Researcher: The target is Immunity protein 53, a bacterial protein, possibly just one domain of it. Our binder is a 69-residue minibinder.

Target sequence: MEIIKWIENWYVSQCDGDWEHSYGIIIETIDNPGWSITIDLLETSIEKLFIEYSLTELSENNWYGYSVNQGQFKAVGDPTKLFFLLNLFKKIVETNSI

Starting design: MSIPELEAALAEVSEQLAVLRRYRVPYLMGYAPPDTPETIKNPELFRARRRVLVNEQARIRRELEEARQ

Co-folded model of the target and the binder:
Amino acid sequence: MEIIKWIENWYVSQCDGDWEHSYGIIIETIDNPGWSITIDLLETSIEKLFIEYSLTELSENNWYGYSVNQGQFKAVGDPTKLFFLLNLFKKIVETNSI
Amino acid sequence: MSIPELEAALAEVSEQLAVLRRYRVPYLMGYAPPDTPETIKNPELFRARRRVLVNEQARIRRELEEARQ
Repeated sequence: MEIIKWIENWYVSQCDGDWEHSYGIIIETIDNPGWSITIDLLETSIEKLFIEYSLTELSENNWYGYSVNQGQFKAVGDPTKLFFLLNLFKKIVETNSI
Repeated sequence: MSIPELEAALAEVSEQLAVLRRYRVPYLMGYAPPDTPETIKNPELFRARRRVLVNEQARIRRELEEARQ
């Protein structure tokens, strides 16, 4: 499944008439430069998931970091990482949802 | 500058850029220590410092490319 469609479907699956009025997804650029992704997980099936913050630095132009903490997925990466970070979120959801 | 001198200058500038990233990213993620410098916390200071280093790095890389031909 194409990653954008997967993200859409995940968002649809959280929309229950209530969640979508308090929570959501933010994708923005940061001045490193790079990407920042924030996805609310409170009141989802994985709200208690914890993944310790980590930063992977392969080179000055190849890096990313992420965490899952207190009901929030937060990720950052260099300008080439948008597709990678969205797939990282997908993998985390798929690994931790039964 | 000689090739070895240009290589050393490139390594120094590249390390300074790595240090900026190494502190900026955890700051943005909310994991920075309380003594984080203003060059990391203030976006205008961060961008100004980063631009100087990026321009210097690009200049050194170009000089190395020319010297190695």

What is the site like?

Modeller: Its strands carry Y53's neighbours L55, W63, Y66 and V76, a largely hydrophobic surface, along with I30 and the acidic E57. Loops supply Y53 itself, D31, N32 and E60. The binder meets these with its first helix, the following loop and its second helix. Every structure and outcome we discuss is computed, not measured.

Researcher: Each step mutates the baseline, the best binder so far. Consider F46S+R50V. Does it raise, lower or preserve binding?

Modeller: Lowers it, by prediction. In the second helix, F46 rests against target D31 and R50 hydrogen-bonds to the backbone of target N32. Serine is much smaller, and valine's side chain cannot donate that bond. The variant has no reliable pose, so either loss could be responsible.

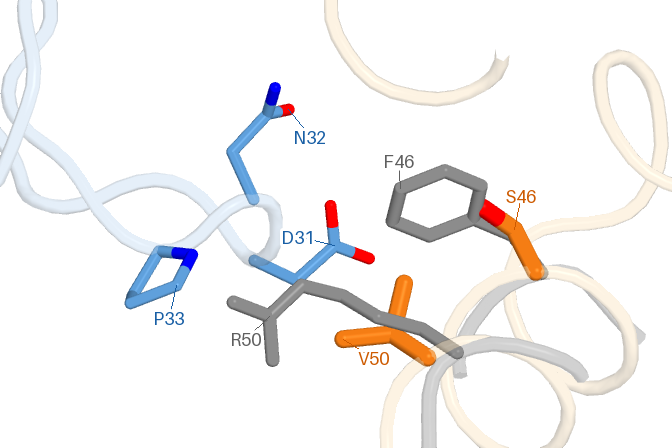
F46S+R50V laid onto the earlier pose near target D31, N32 and P33, with old side chains gray, new ones orange and target residues blue. The close-ups each come from a single predicted structure, whose polar contacts are dashed; the text goes by what most predictions agree on, which may be fewer bonds.

Researcher: True or false: with L28R+R50I, the binder no longer binds as well as the baseline.

Modeller: True, it is predicted to bind less well. L28, in the first helix, lies against target I30. Arginine would put a charge beside that hydrophobic residue, while isoleucine gives up R50's hydrogen bond. Those are inferences, since the variant's placement is uncertain.

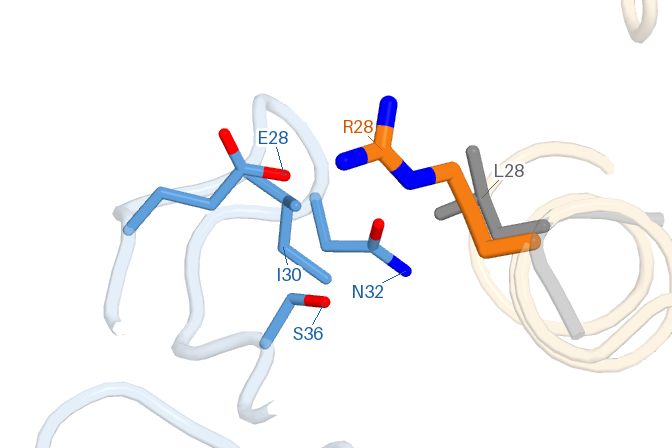
L28R with target E28, I30, N32 and S36.

Researcher: Would A18F+R24L tighten or loosen the grip?

Modeller: Neither, likely, in the model, so the baseline stays. In the first helix, A18 has no steady contact, and phenylalanine only grazes target E57. Position 24 trades a salt bridge with target D31 for leucine packing against target N32. Binder R21 also settles against N32, while binder Y31 loses its hydrogen bond to target S67. Gains and losses may cancel.

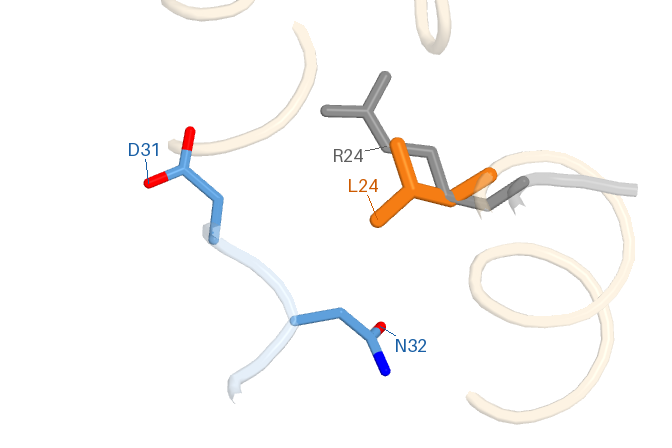
R24L beside target D31 and N32.

Researcher: After R24N+M29W, does the binder bind more or less avidly?

Modeller: Less avidly, the prediction suggests, with no dependable pose. M29, in the first helix, nestles among target Y53, Y66, K74, A75 and V76. A rigid tryptophan may not fit where flexible methionine does. Asparagine also removes the charge that R24 offers target D31.

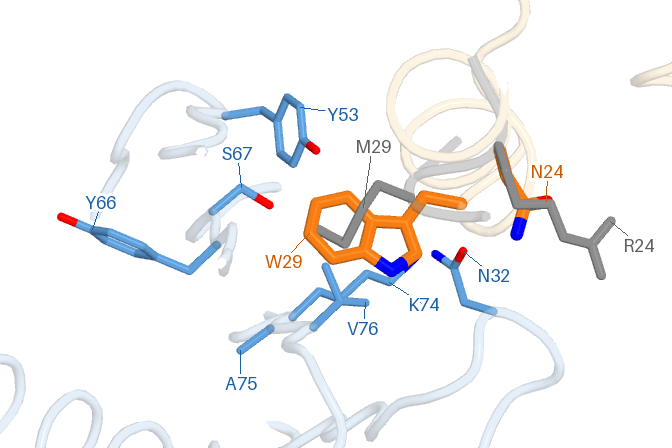
R24N+M29W with target N32, Y53, Y66, S67, K74, A75 and V76.

Researcher: Consider R21M+F46S. What happens to binding?

Modeller: Predicted binding falls. R21, in the first helix, both forms a salt bridge with target E57 and lies against target W63. Methionine could mimic the packing but not the charge, and serine again removes F46's ring. With no clear pose, the effects can't be separated.

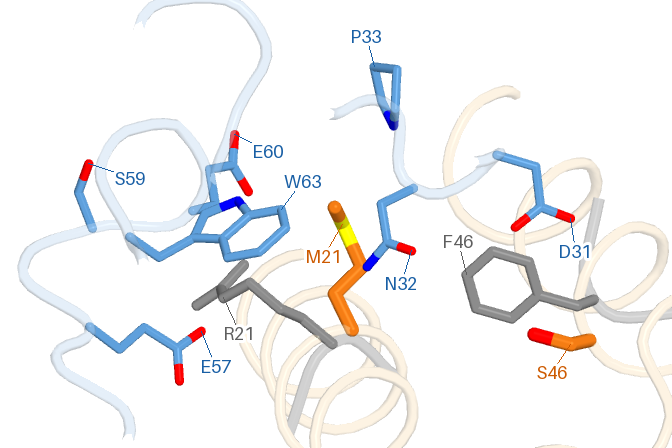
R21M+F46S with target D31, N32, E57 and W63.

Researcher: True or false: R21D+Q57E leaves the binder holding less well than the baseline.

Modeller: True, as computed. Aspartate would face target E57 with a like charge. Binder Q57, in the second helix, only brushes target E60, but glutamate would set acid near acid there too. Repulsion is plausible, though the docking is unresolved.

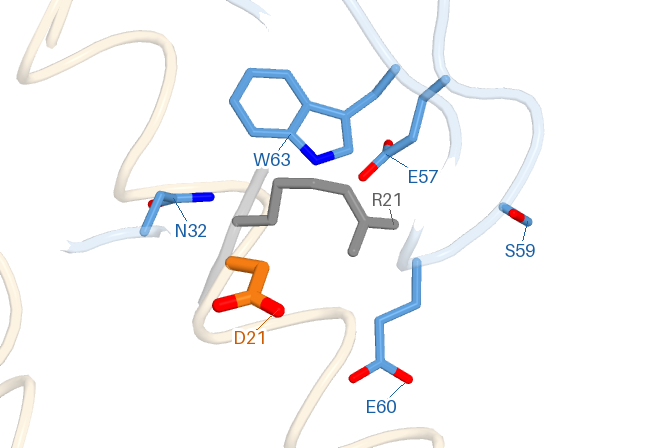
R21D with target N32, E57, E60 and W63.

Researcher: Would R21E+F46M tighten or loosen the grip?

Modeller: Loosen it greatly, the model says, leaving no trustworthy pose. Glutamate reverses the charge that pairs with target E57, and methionine replaces the flat ring resting on target D31. Both may contribute.

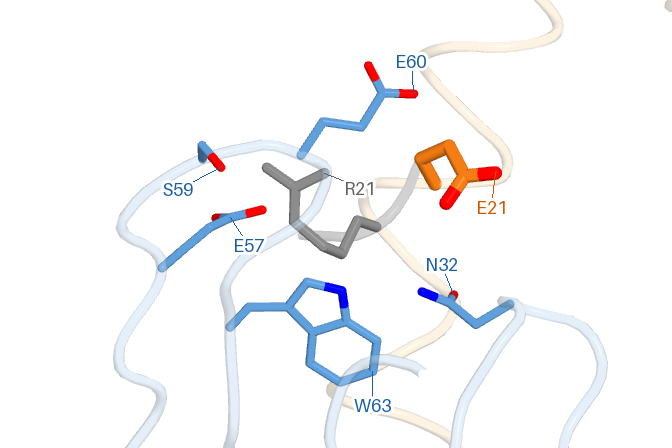
R21E with target N32, E57, E60 and W63.

Researcher: After R21N+Y31K, is binding more or less avid?

Modeller: Less avid, by prediction. Asparagine is neutral and probably too short to serve both target E57 and W63. Binder Y31, in the loop, leans on target Y53 and S67 and hydrogen-bonds to the latter. What lysine does instead is unknown, because the variant doesn't settle convincingly.

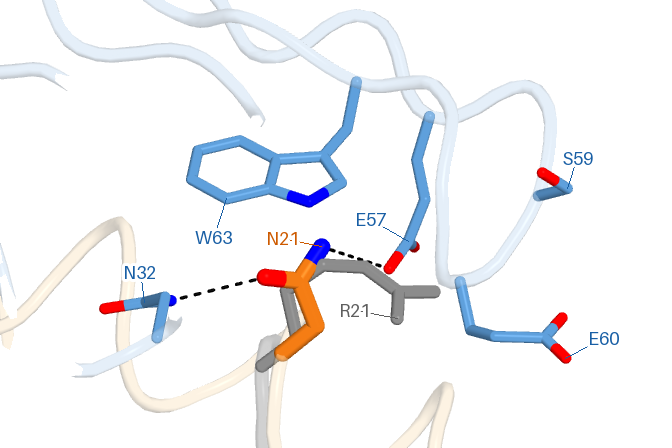
R21N with target N32, E57, E60 and W63.

Researcher: Consider M29S+R61K. Is binding raised, lowered or preserved?

Modeller: Sharply lowered in the model, with no credible pose. R61, in the second helix, hardly reaches target E60, and lysine keeps its charge. The likelier cause is serine, which is small and polar and would leave M29's niche by target Y53, Y66 and V76 mostly empty.

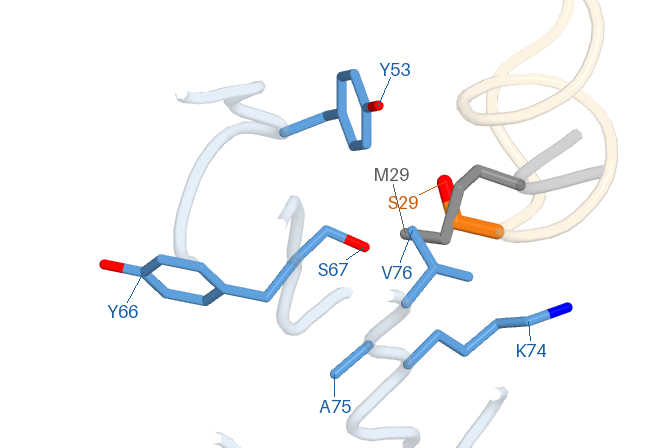
M29S with target Y53, Y66, K74, A75 and V76.

Researcher: True or false: with L28M+R50L, the binder falls short of the baseline.

Modeller: True, predicted binding is weaker, and the pose is in doubt. Methionine seems a mild substitute beside target I30. Leucine, like valine and isoleucine before it, cannot make R50's hydrogen bond to the target N32 backbone. That shared loss points to R50, though it is never changed alone.

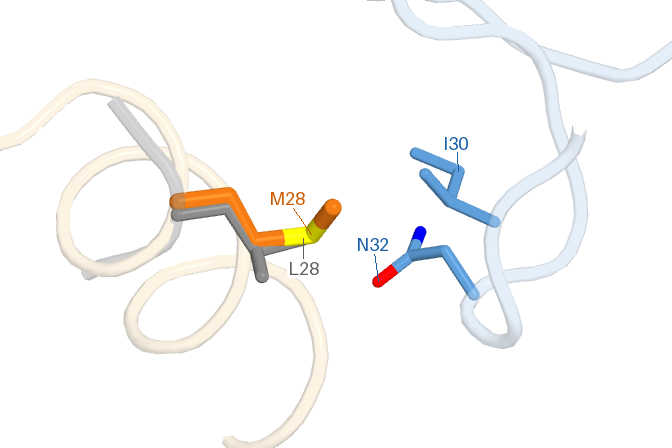
L28M beside target I30 and N32.

Researcher: Would V25A+Y31E tighten or loosen the grip?

Modeller: Neither, by prediction, so it isn't adopted. V25, in the first helix, touches target L55 and W63, and alanine keeps only L55. Glutamate still lies against target Y53 but loses the tyrosine's packing and hydrogen bond with target S67. Those contacts appear dispensable here.

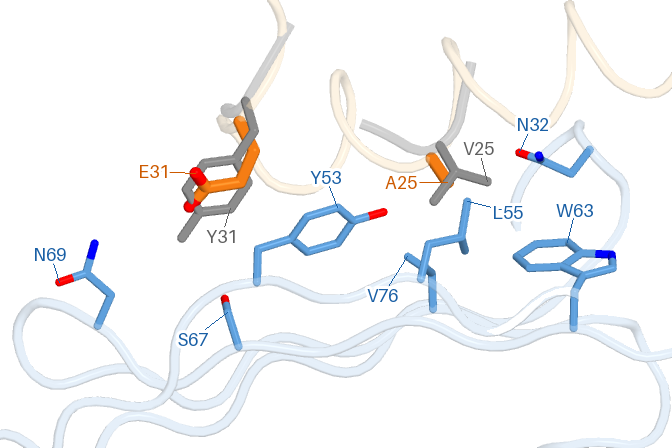
V25A+Y31E with target Y53, L55, W63 and S67.

Researcher: After R21E+Q57R, does it bind more or less avidly?

Modeller: Less avidly, the model indicates, and no firm pose emerges. Arginine at binder position 57 could in principle attract target E60, but any benefit apparently fails to offset replacing R21's salt bridge to target E57 with like charges.

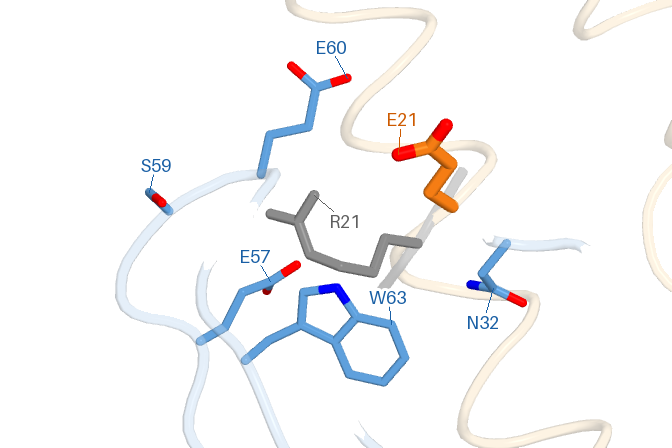
R21E near target E57, S59, E60 and W63.

Researcher: Consider P26A+L28Y. What does that do to binding?

Modeller: Raises it greatly, by prediction, and this becomes the baseline. Tyrosine keeps leucine's packing against target I30 and adds hydrogen bonds to the side chain and backbone of target D31. A ring tipped with a hydroxyl suits a spot where hydrophobic and polar groups adjoin. Alanine has less contact with target Y53 than proline had, but may ease the first helix. Binder R21 gains a backbone hydrogen bond with target N32, while binder R47 loses its salt bridge to D31. Tyrosine is the more visible explanation, but neither mutation is isolated.

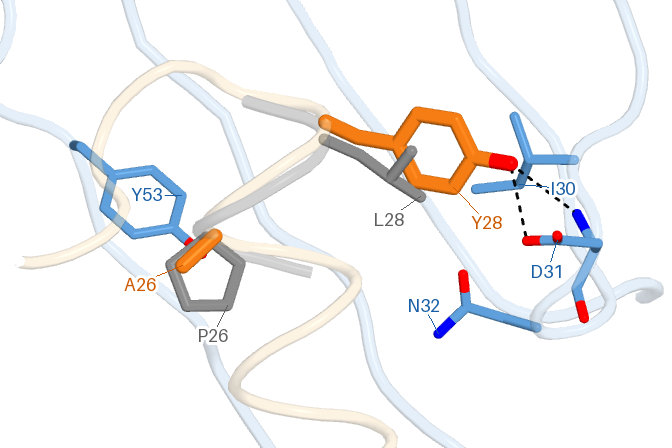
P26A+L28Y with target I30, D31, N32 and Y53.

Researcher: True or false: with P43G+N55T, it no longer binds as well as that baseline.

Modeller: False; it is predicted to bind better, and both mutations carry forward. Both sit in the second helix. Position 43 only skims target D31 before and after, and position 55 has no steady contact, so their own contacts explain nothing. Binder R47, however, now lies against D31 and regains the salt bridge, perhaps through a small shift of the helix.

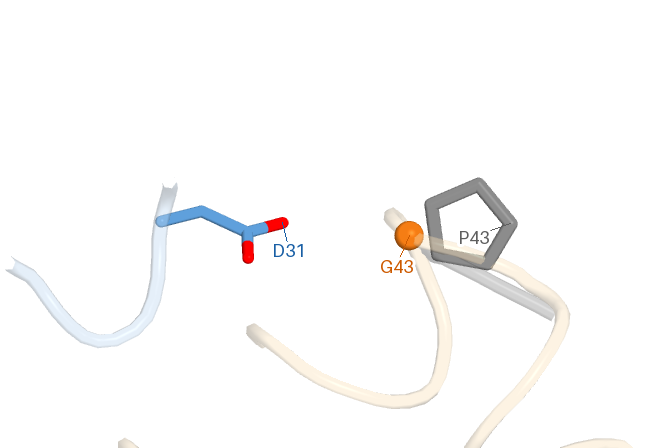
P43G beside target D31.

Researcher: Would R22F+M29F tighten or loosen the grip?

Modeller: Loosen it drastically, as modelled, and the pose becomes unreliable. In the baseline's first helix, R22 lies along target L55 and E57 and forms a salt bridge with E57, which phenylalanine cannot do. At position 29, a stiff ring may again fit methionine's niche poorly.

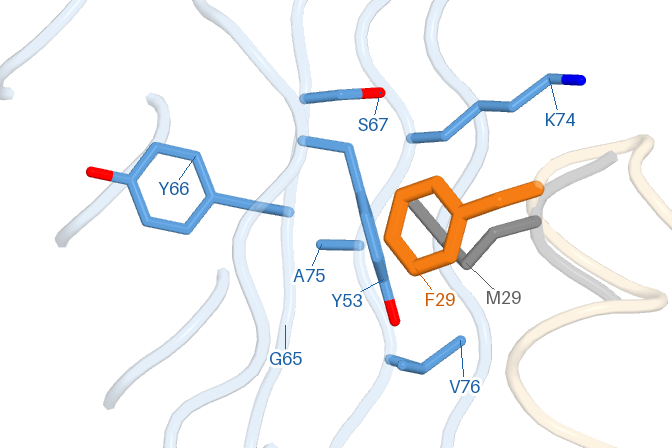
M29F with target Y53, G65, Y66, K74 and V76.

Researcher: After Y31Q+F46Y, is binding more or less avid?

Modeller: Apparently neither; predicted binding looks unchanged, and the baseline stands. Glutamine stays against target Y53 but lets go of target S67. Tyrosine keeps F46's packing against target D31 and N32 and adds a hydrogen bond to the N32 backbone. The changes may offset each other, or both may matter little.

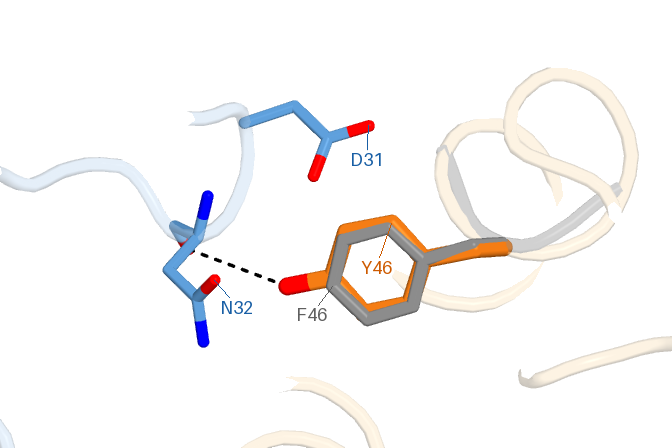
F46Y beside target D31 and N32.

Researcher: Consider Y28Q+M29V. Does it raise, lower or preserve binding?

Modeller: Lowers it, in the prediction. Glutamine still touches target I30 and hydrogen-bonds to target D31, but misses its backbone. Valine retains target Y53 and V76 while losing Y66, K74 and A75, which suggests that reach matters at position 29. A new hydrogen bond from binder Y31 to target N69 doesn't make up the difference.

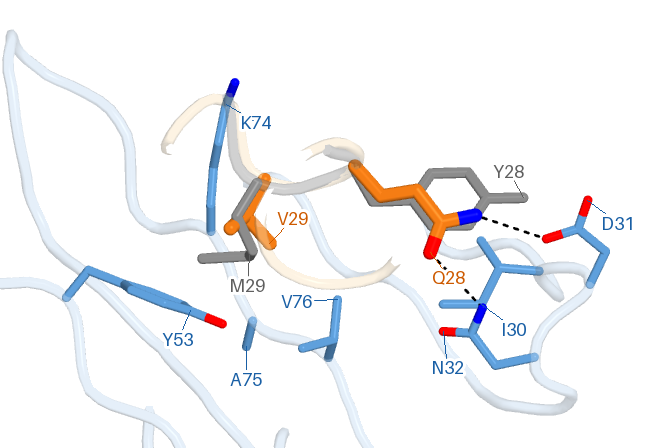
Y28Q+M29V with target I30, D31, Y53, K74, A75 and V76.

Researcher: True or false: V25A+Y31E, applied to the present baseline, makes it bind less well.

Modeller: False; predicted binding improves, and this is the new baseline. Valine's packing against target L55, W63 and V76 gives way to alanine's faint contact with N32, Y53, W63 and V76. Glutamate keeps target Y53 and releases target S67, which binder M29 now touches. Smaller side chains may let methionine settle further in, though the contacts hardly explain the gain. This pair made no difference earlier, so its effect seems to depend on the surrounding design.

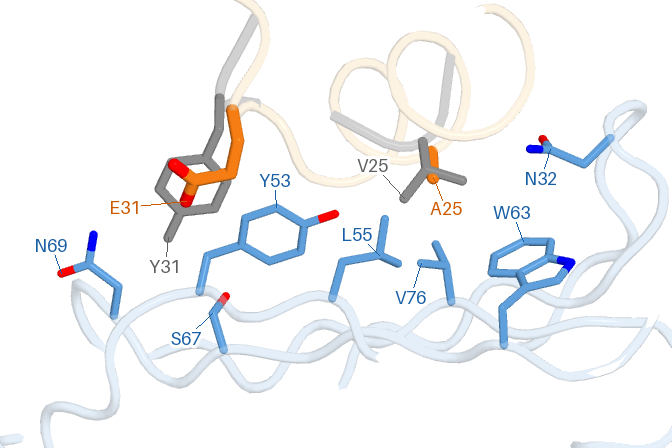
V25A+Y31E with target N32, Y53, L55, W63, S67 and V76.

Researcher: Would A25V+A26N tighten or loosen the grip?

Modeller: Loosen it, the model predicts. Valine recovers its packing against target L55, W63 and V76, and asparagine hydrogen-bonds to target Y53, which alanine merely grazes. Yet binder R22 loses target L55, and binder M29 loses target S67. Added bulk here may hold those neighbours away from the surface.

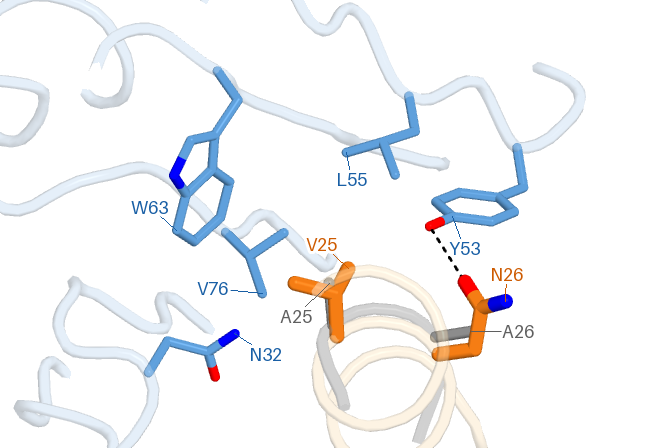
A25V+A26N with target Y53, L55, W63 and V76.

Researcher: Which design comes out best overall?

Modeller: The one carrying V25A+P26A+L28Y+Y31E+P43G+N55T. It is predicted to bind far better than the start, with a confidently modelled interface.

Final design: MSIPELEAALAEVSEQLAVLRRYRAAYYMGEAPPDTPETIKNGELFRARRRVLVTEQARIRRELEEARQ

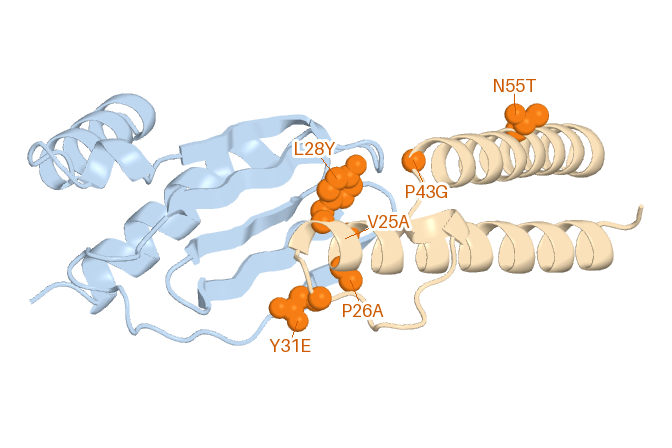
The whole final complex, with the target pale blue, the binder pale orange and side chains that differ from the start as orange spheres.

Researcher: So what does this target want from a binder?

Modeller: The predictions favor positive charge facing its acids: binder R21 and R22 at target E57, and binder R47 at target D31. R24 also pairs with D31, though leucine is tolerated there alongside A18F. At the edge, binder Q57 and R61 end up making a hydrogen bond and a salt bridge with target E60.

They favor a long, flexible, hydrophobic methionine at binder position 29, among target Y53, Y66, K74, A75 and V76. Along the target's I30 to N32 stretch, they favor tyrosine at 28 for both packing and hydrogen bonding, an aromatic ring at 46, and arginine at 50 to reach the backbone. Small residues suit 25 and 26 in the final design, and 31 needn't be aromatic.

They disfavor acidic or neutral replacements for R21, aliphatic ones for R50, and either rings or short side chains in place of M29. Every mutation comes in a pair, so these preferences are inferred from recurring patterns, and whether any of these designs really binds is unknown.